Engineer: The target is a nucleotide pyrophosphohydrolase from Vibrionales: MNSVVYIAGSFKHLDKMEAVKAQLMAAGIETLISAPDQSQGIEGCLARICQADVIYILNFGGYVGKSVAMDIGYALGKEKTVYALEAIDDPDITHLIDGTLNPQQLISMLGESQL

The starting design is a 64-residue minibinder: NKVEEILEKLEEKGISPSLFKGYVYAVIKENDEDAVKNAPKDIKEVLKIAKEYADDDFFEEFLN

Modelled complex:
Amino acid sequence: MNSVVYIAGSFKHLDKMEAVKAQLMAAGIETLISAPDQSQGIEGCLARICQADVIYILNFGGYVGKSVAMDIGYALGKEKTVYALEAIDDPDITHLIDGTLNPQQLISMLGESQL
Amino acid sequence: NKVEEILEKLEEKGISPSLFKGYVYAVIKENDEDAVKNAPKDIKEVLKIAKEYADDDFFEEFLN
Repeated sequence: MNSVVYIAGSFKHLDKMEAVKAQLMAAGIETLISAPDQSQGIEGCLARICQADVIYILNFGGYVGKSVAMDIGYALGKEKTVYALEAIDDPDITHLIDGTLNPQQLISMLGESQL
Repeated sequence: NKVEEILEKLEEKGISPSLFKGYVYAVIKENDEDAVKNAPKDIKEVLKIAKEYADDDFFEEFLN
């Protein structure tokens, strides 16, 4: 059983999100990313969250925007596991997620759970 | 106004409106009742109120 990861973050970090996706894919982890998408209407990113087992918030610094905050709420509402790269400043969000870890730690955690 | 009541309760309890929209989609619009059982207490209280108010007009105004 292989986990699916969805990477959420600001579009200004798209290159970094694609780099982390490639790193996870090279480790055998199926990975979806958030992308600017005007063609799918309201539910495109939410459908990707439904496909995933783990949501990975690729934030830099403590800030998350409104779009990422909604992704977190939806993921938590679907009882998905939510990790972030860095601690989130908003106390109403940071208490809700499962923790922080870097991409190497995420890969190690998901590789162990395959056993 | 139902939406204004929800927004006031969110502000009172310190709940991000953007995060709460995600919960509403997951739990109410997509009808996933298990998420309500495991939500934090304050979020759960507002979700129950929003669920009672849920109709097409509420969703159109609150989520758009």

Where do they meet?

Analyst: The binder's second helix lies against a mostly helical target surface that includes Met70, Gly73, Tyr74, Gly77 and Lys78, and its third helix reaches the target's Glu79. All structures and binding outcomes here are computed estimates, with nothing measured.

Engineer: The first mutant takes binder Tyr53 to Phe, in the fourth helix, with no steady target contact. Is that a predicted gain, a loss or neutral?

Analyst: Neutral. Phe makes no steady contact either, so the interface probably has no use for the hydroxyl.

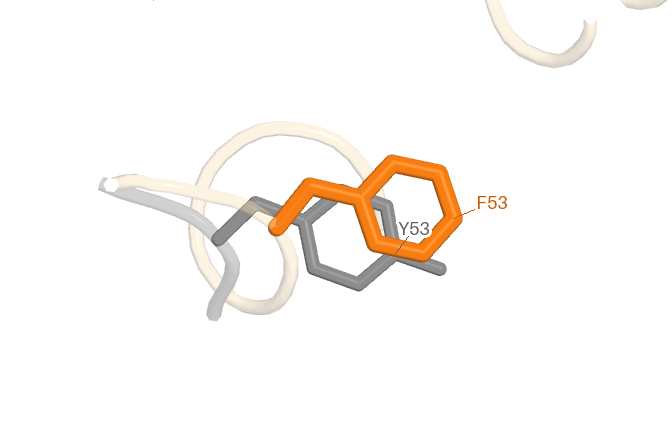
Tyr53 to Phe, with no target residue near enough to draw; close-ups show old side chains in gray, new ones in orange and target residues in blue. Throughout, dashed lines are the polar contacts of just the one model drawn; a bond that most other predictions lack is treated as absent in the text.

Engineer: Gly22, in the second helix, grazes the target's Met70, Gly73 and Tyr74, while Ala35, in the third, rests on its Gly77. Do Gly22 to Asp and Ala35 to Val together weaken predicted binding?

Analyst: Yes, greatly. No reliable bound arrangement emerges. Both substitutions add bulk near the target helix, and Asp adds charge, but this mutant cannot separate their effects.

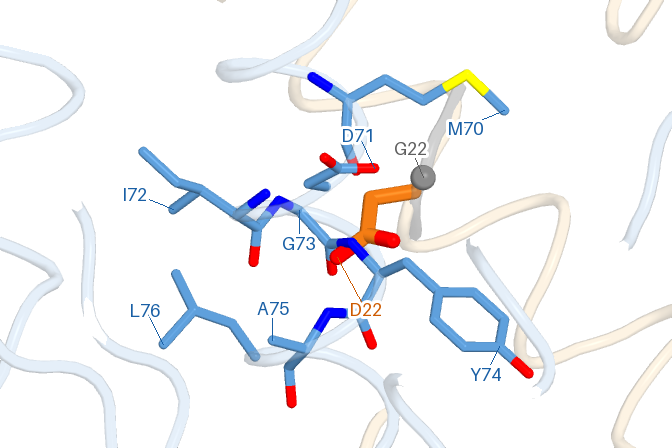
Gly22 to Asp, laid onto the earlier design's pose, with target residues Met70 through Leu76.

Engineer: Loop residue Ile15 brushes the target's Asp92, and Asp34, in the third helix, brushes its Glu79. Good or bad for predicted binding: Ile15 to Lys with Asp34 to Lys?

Analyst: Bad. Each lysine forms a salt bridge with its acidic neighbor, and binder Ser16 gains a backbone hydrogen bond to Asp92, so the contacts don't explain the loss. Exposed salt bridges may simply add little in water.

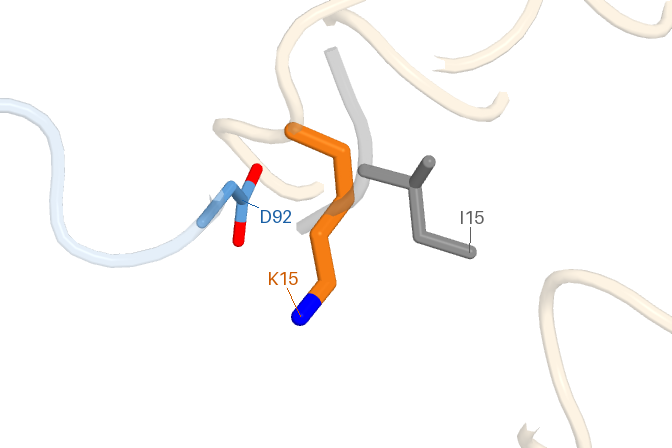
Ile15 to Lys, beside the target's Asp92.

Engineer: Asn31 sits in a loop with no lasting target contact. How would you label Asn31 to Gly?

Analyst: Neutral in the prediction. Gly also stays off the target, and the loop seems to tolerate its flexibility.

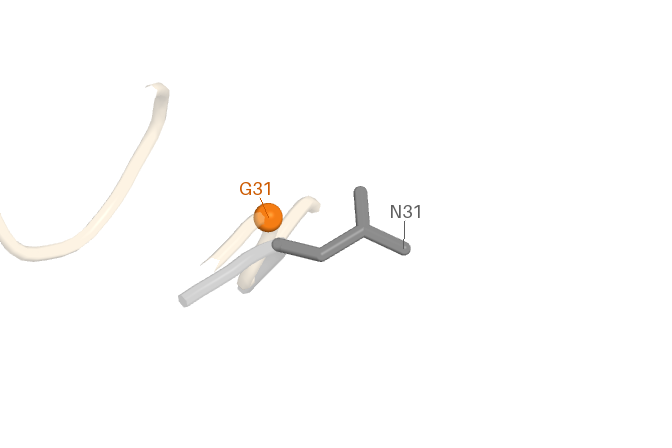
Asn31 to Gly, with no target residue close enough to show.

Engineer: Next come Ala35 to Val, against the target's Gly77, and Asn64 to Trp, at the binder's end, which has no steady contact. Is weaker binding expected?

Analyst: No, it is about unchanged. Val still rests on Gly77, and Trp finds no partner. Binder Lys29 gains a salt bridge to the target's Glu43, while binder Glu30 trades its hydrogen bond and packing with Tyr74 for packing on Lys78. Val looks tolerable, which casts suspicion on Asp22 in the earlier pair.

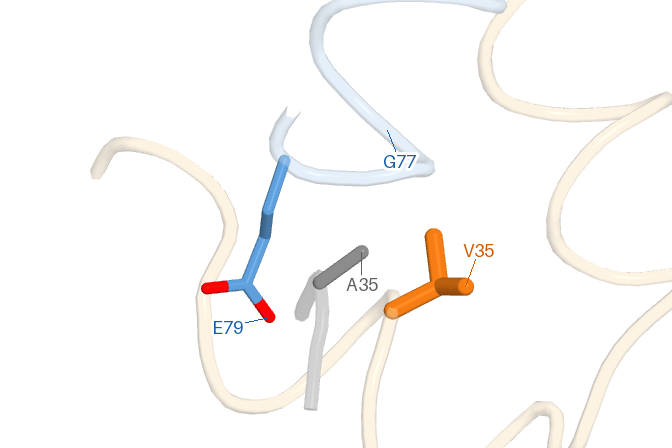
Ala35 to Val, with the target's Gly77 and Glu79.

Engineer: Val36, in the third helix, has no steady hold on the target. Is Val36 to Phe good or bad in the model?

Analyst: Good, and this becomes the best design so far. Phe has no steady target contact either, so the contacts offer no explanation. The larger ring might improve the binder's own packing.

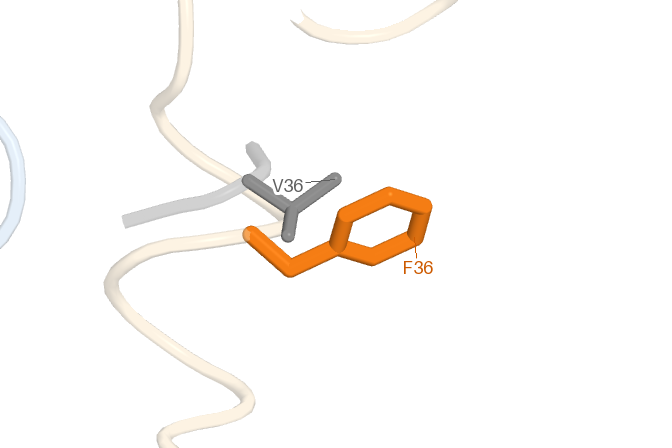
Val36 to Phe, with no target residue within drawing range.

Engineer: With Phe36 kept, take Gly22 to Asp alone, where Gly skims the target's Met70, Gly73 and Tyr74. Predicted gain, loss or neutral?

Analyst: A large loss, again with no dependable docking, so this substitution is enough by itself. Glycine probably lets the helices lie close together, whereas Asp would crowd them and bury a charge.

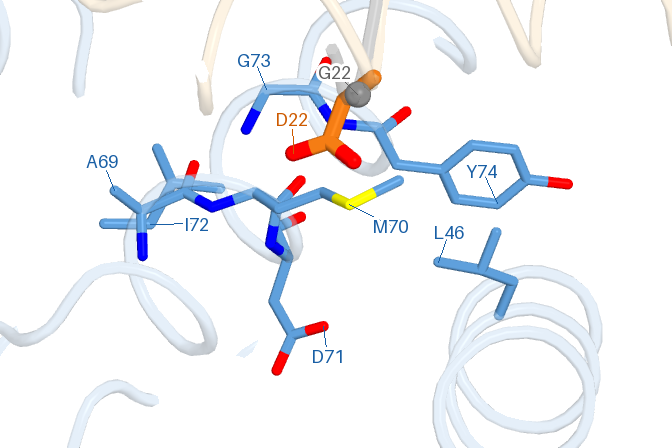
Gly22 to Asp, overlaid on the earlier design's pose, with the target's Leu46 and Ala69 through Tyr74.

Engineer: Leu19, in the second helix, nestles against the target's Gly73, Ile93 and Leu96. Does Leu19 to Lys make a weaker binder in the prediction?

Analyst: Yes, far weaker, and the binder can no longer be placed with confidence. That hydrophobic patch suits leucine and likely cannot compensate for pulling a charged amine out of water.

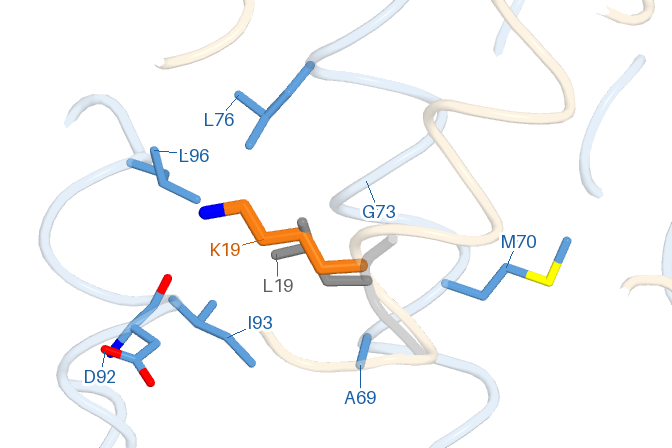
Leu19 to Lys, overlaid on the earlier design's pose, among target residues including Gly73, Ile93 and Leu96.

Engineer: Neither Tyr53 nor Phe59, in the fifth helix, steadily touches the target. Good or bad for modelled binding: Tyr53 to Phe with Phe59 to Leu?

Analyst: Good, so both join Phe36 in the best design so far. Neither new residue makes a steady contact, and binder Tyr25 even loses a hydrogen bond to the target's Glu43, so I suspect an effect within the fold. Phe53 alone is neutral in the starting design, but Leu59 has no test of its own, so the credit stays with the pair.

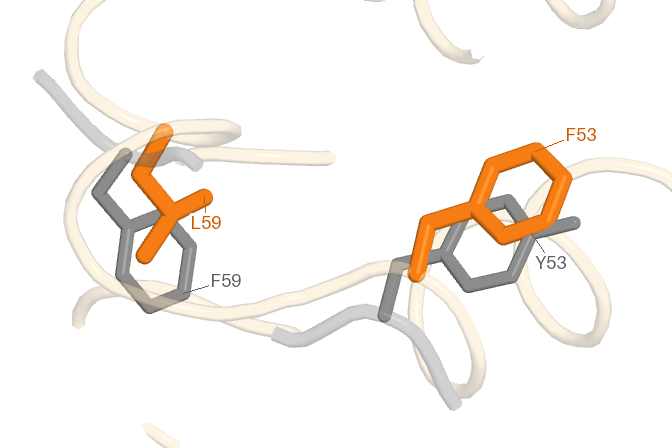
Tyr53 to Phe and Phe59 to Leu, with no target residue near enough to draw.

Engineer: On that design, loop residue Asn31 still lacks a steady target contact. What label does Asn31 to Gly get now?

Analyst: Predicted neutral again. Gly contacts nothing steadily, so this side chain appears dispensable in both backgrounds.

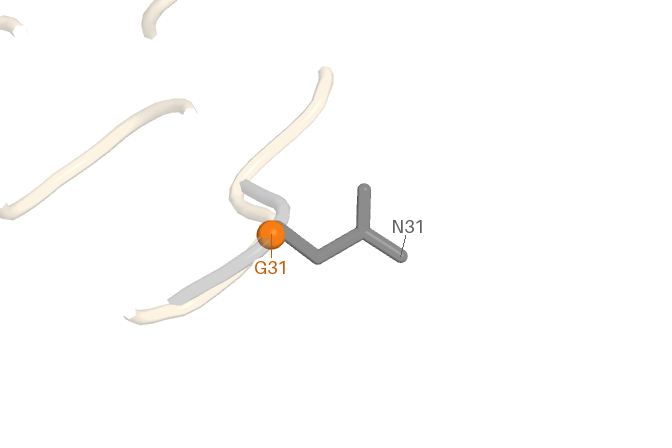
Asn31 to Gly, with no target residue in range.

Engineer: Glu30, in the second helix, hydrogen-bonds to and leans on the target's Tyr74, and forms a salt bridge with its Lys78. Does Glu30 to Met weaken computed binding?

Analyst: Yes, by a lot. Met only grazes Tyr74. It is similar in length but has no carboxylate, which is probably what lets Glu engage both the hydroxyl and the positive charge.

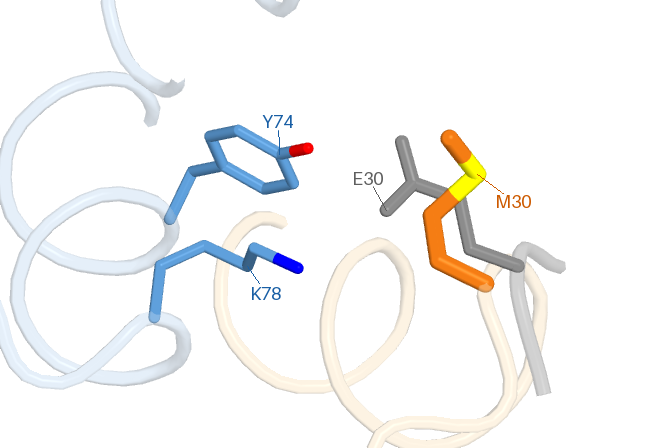
Glu30 to Met, beside the target's Tyr74 and Lys78.

Engineer: Ile15 lightly touches the target's Asp92, and Asn38, in the third helix, packs against and hydrogen-bonds to its Glu79. Are Ile15 to Leu and Asn38 to Asp together predicted to be good or bad?

Analyst: Very bad, although binder Ala26 gains packing on the target's Gly77 and Lys78. Leu still just brushes Asp92. Asp stays against Glu79, but loses the hydrogen bond and brings two negative charges together. Repulsion is a plausible cause, though neither substitution is isolated.

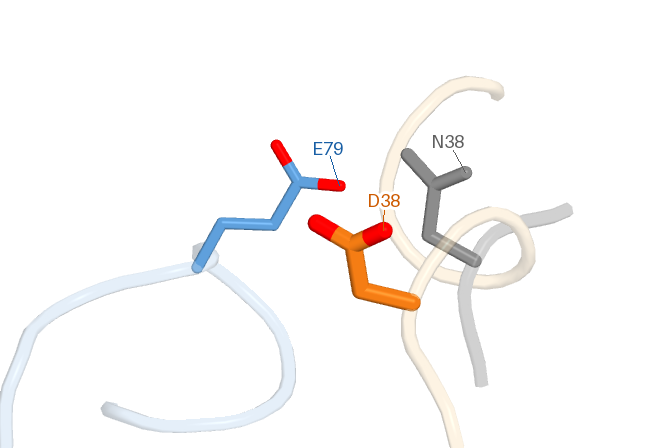
Asn38 to Asp, next to the target's Glu79.

Engineer: Glu11, in the first helix, has no regular target contact. Is Glu11 to Lys an expected gain, a loss or neutral?

Analyst: Neutral, so it is not kept. Lys makes no steady contact either, and the charge reversal is probably too remote to matter.

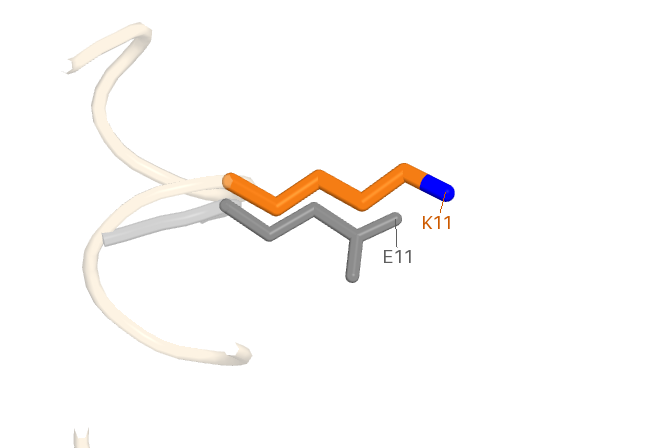
Glu11 to Lys, with no target residue close enough to show.

Engineer: Glu30 holds the target's Tyr74 and Lys78, and Asn38 its Glu79. Does Glu30 to Arg with Asn38 to Arg lower predicted affinity?

Analyst: Yes, sharply. Arg30 leaves both partners for a salt bridge with the target's Glu43, while Arg38 packs on Glu79 and forms a salt bridge instead of the hydrogen bond. The new pairings apparently cannot replace the old ones. Losing Glu30 could be enough, given the Met mutant, so Arg38's share is unclear.

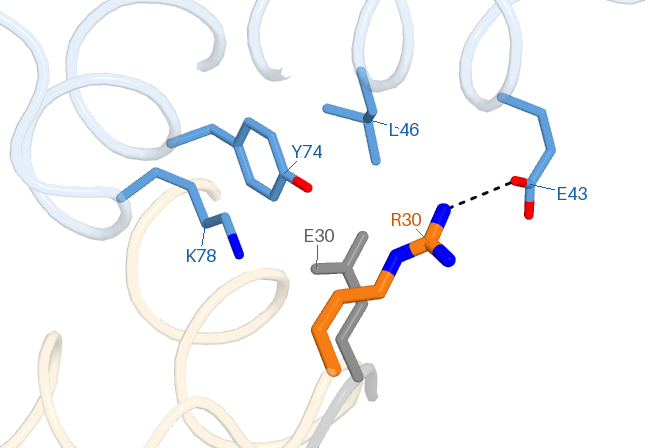
Glu30 to Arg, with the target's Glu43, Leu46, Tyr74 and Lys78.

Engineer: Ala35 lies on the target's Gly77. Good or bad in the prediction: Ala35 to Tyr?

Analyst: Bad. Tyr touches both Gly77 and Lys78, as binder Ala26 now does, and binder Val27 reaches Gly77. The added contacts don't account for a loss. Since Val seems tolerated here, perhaps a large ring disturbs how the helices sit together.

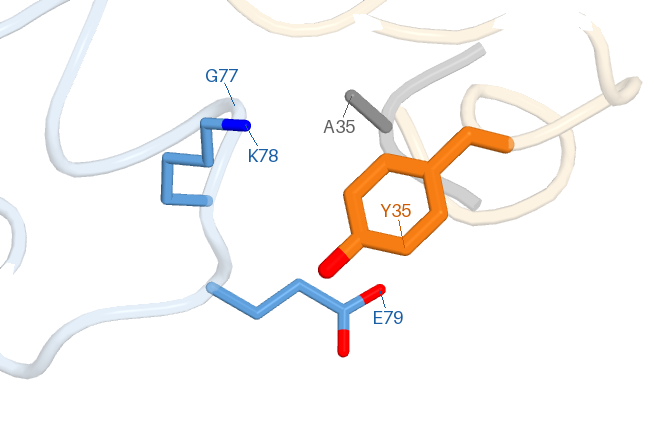
Ala35 to Tyr, with the target's Gly77, Lys78 and Glu79.

Engineer: Now take Glu30 to Phe with Asn38 to Lys, again where Glu meets the target's Tyr74 and Lys78 and Asn meets its Glu79. Predicted gain, loss or neutral?

Analyst: A large loss. Phe packs against the target's Leu46 and Tyr74, Lys keeps the packing on Glu79 and forms a salt bridge with it, and binder Tyr25 picks up the target's Ile42. The original polar bonds are gone, though. As with Met and Arg, the missing carboxylate at position 30 is a likely cause, but Lys38 may contribute.

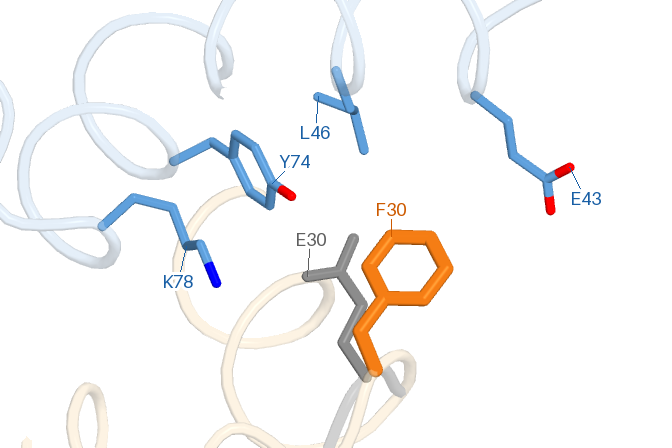
Glu30 to Phe, with the target's Glu43, Leu46, Tyr74 and Lys78.

Engineer: Which design is best overall?

Analyst: The one carrying Val36 to Phe, Tyr53 to Phe and Phe59 to Leu: NKVEEILEKLEEKGISPSLFKGYVYAVIKENDEDAFKNAPKDIKEVLKIAKEFADDDFLEEFLN

Its predicted binding is far better than the starting design's, and its modelled interface is confident, although none of the three new side chains steadily touches the target.

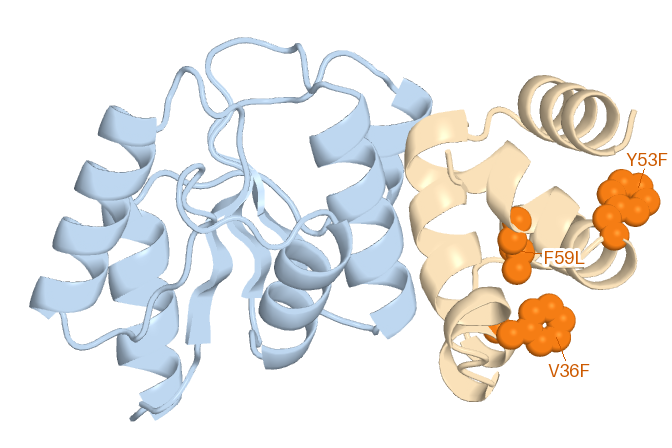
The final complex, with the target in pale blue, the binder in pale orange and side chains that differ from the start as orange spheres.

Engineer: So what does this target want from a binder?

Analyst: The predictions favor a close-fitting helix, with hydrophobic Leu19 on the target's Gly73, Ile93 and Leu96, and tiny Gly22 facing its helix. Binder Tyr23 covers the target's Gly73, Leu76 and Gly77, and Tyr25 its Leu46, Met70 and Tyr74, though no mutant tests those two rings.

They also favor acidic Glu30 for the target's Tyr74 and Lys78, a small side chain at binder position 35 over Gly77 and, less certainly, neutral Asn38 beside Glu79. They disfavor charge at binder positions 19 and 22, replacing Glu30, and a large ring at 35. Extra salt bridges or contacts are no guarantee of improvement, and the predicted gains come from hydrophobic substitutions outside the contact surface.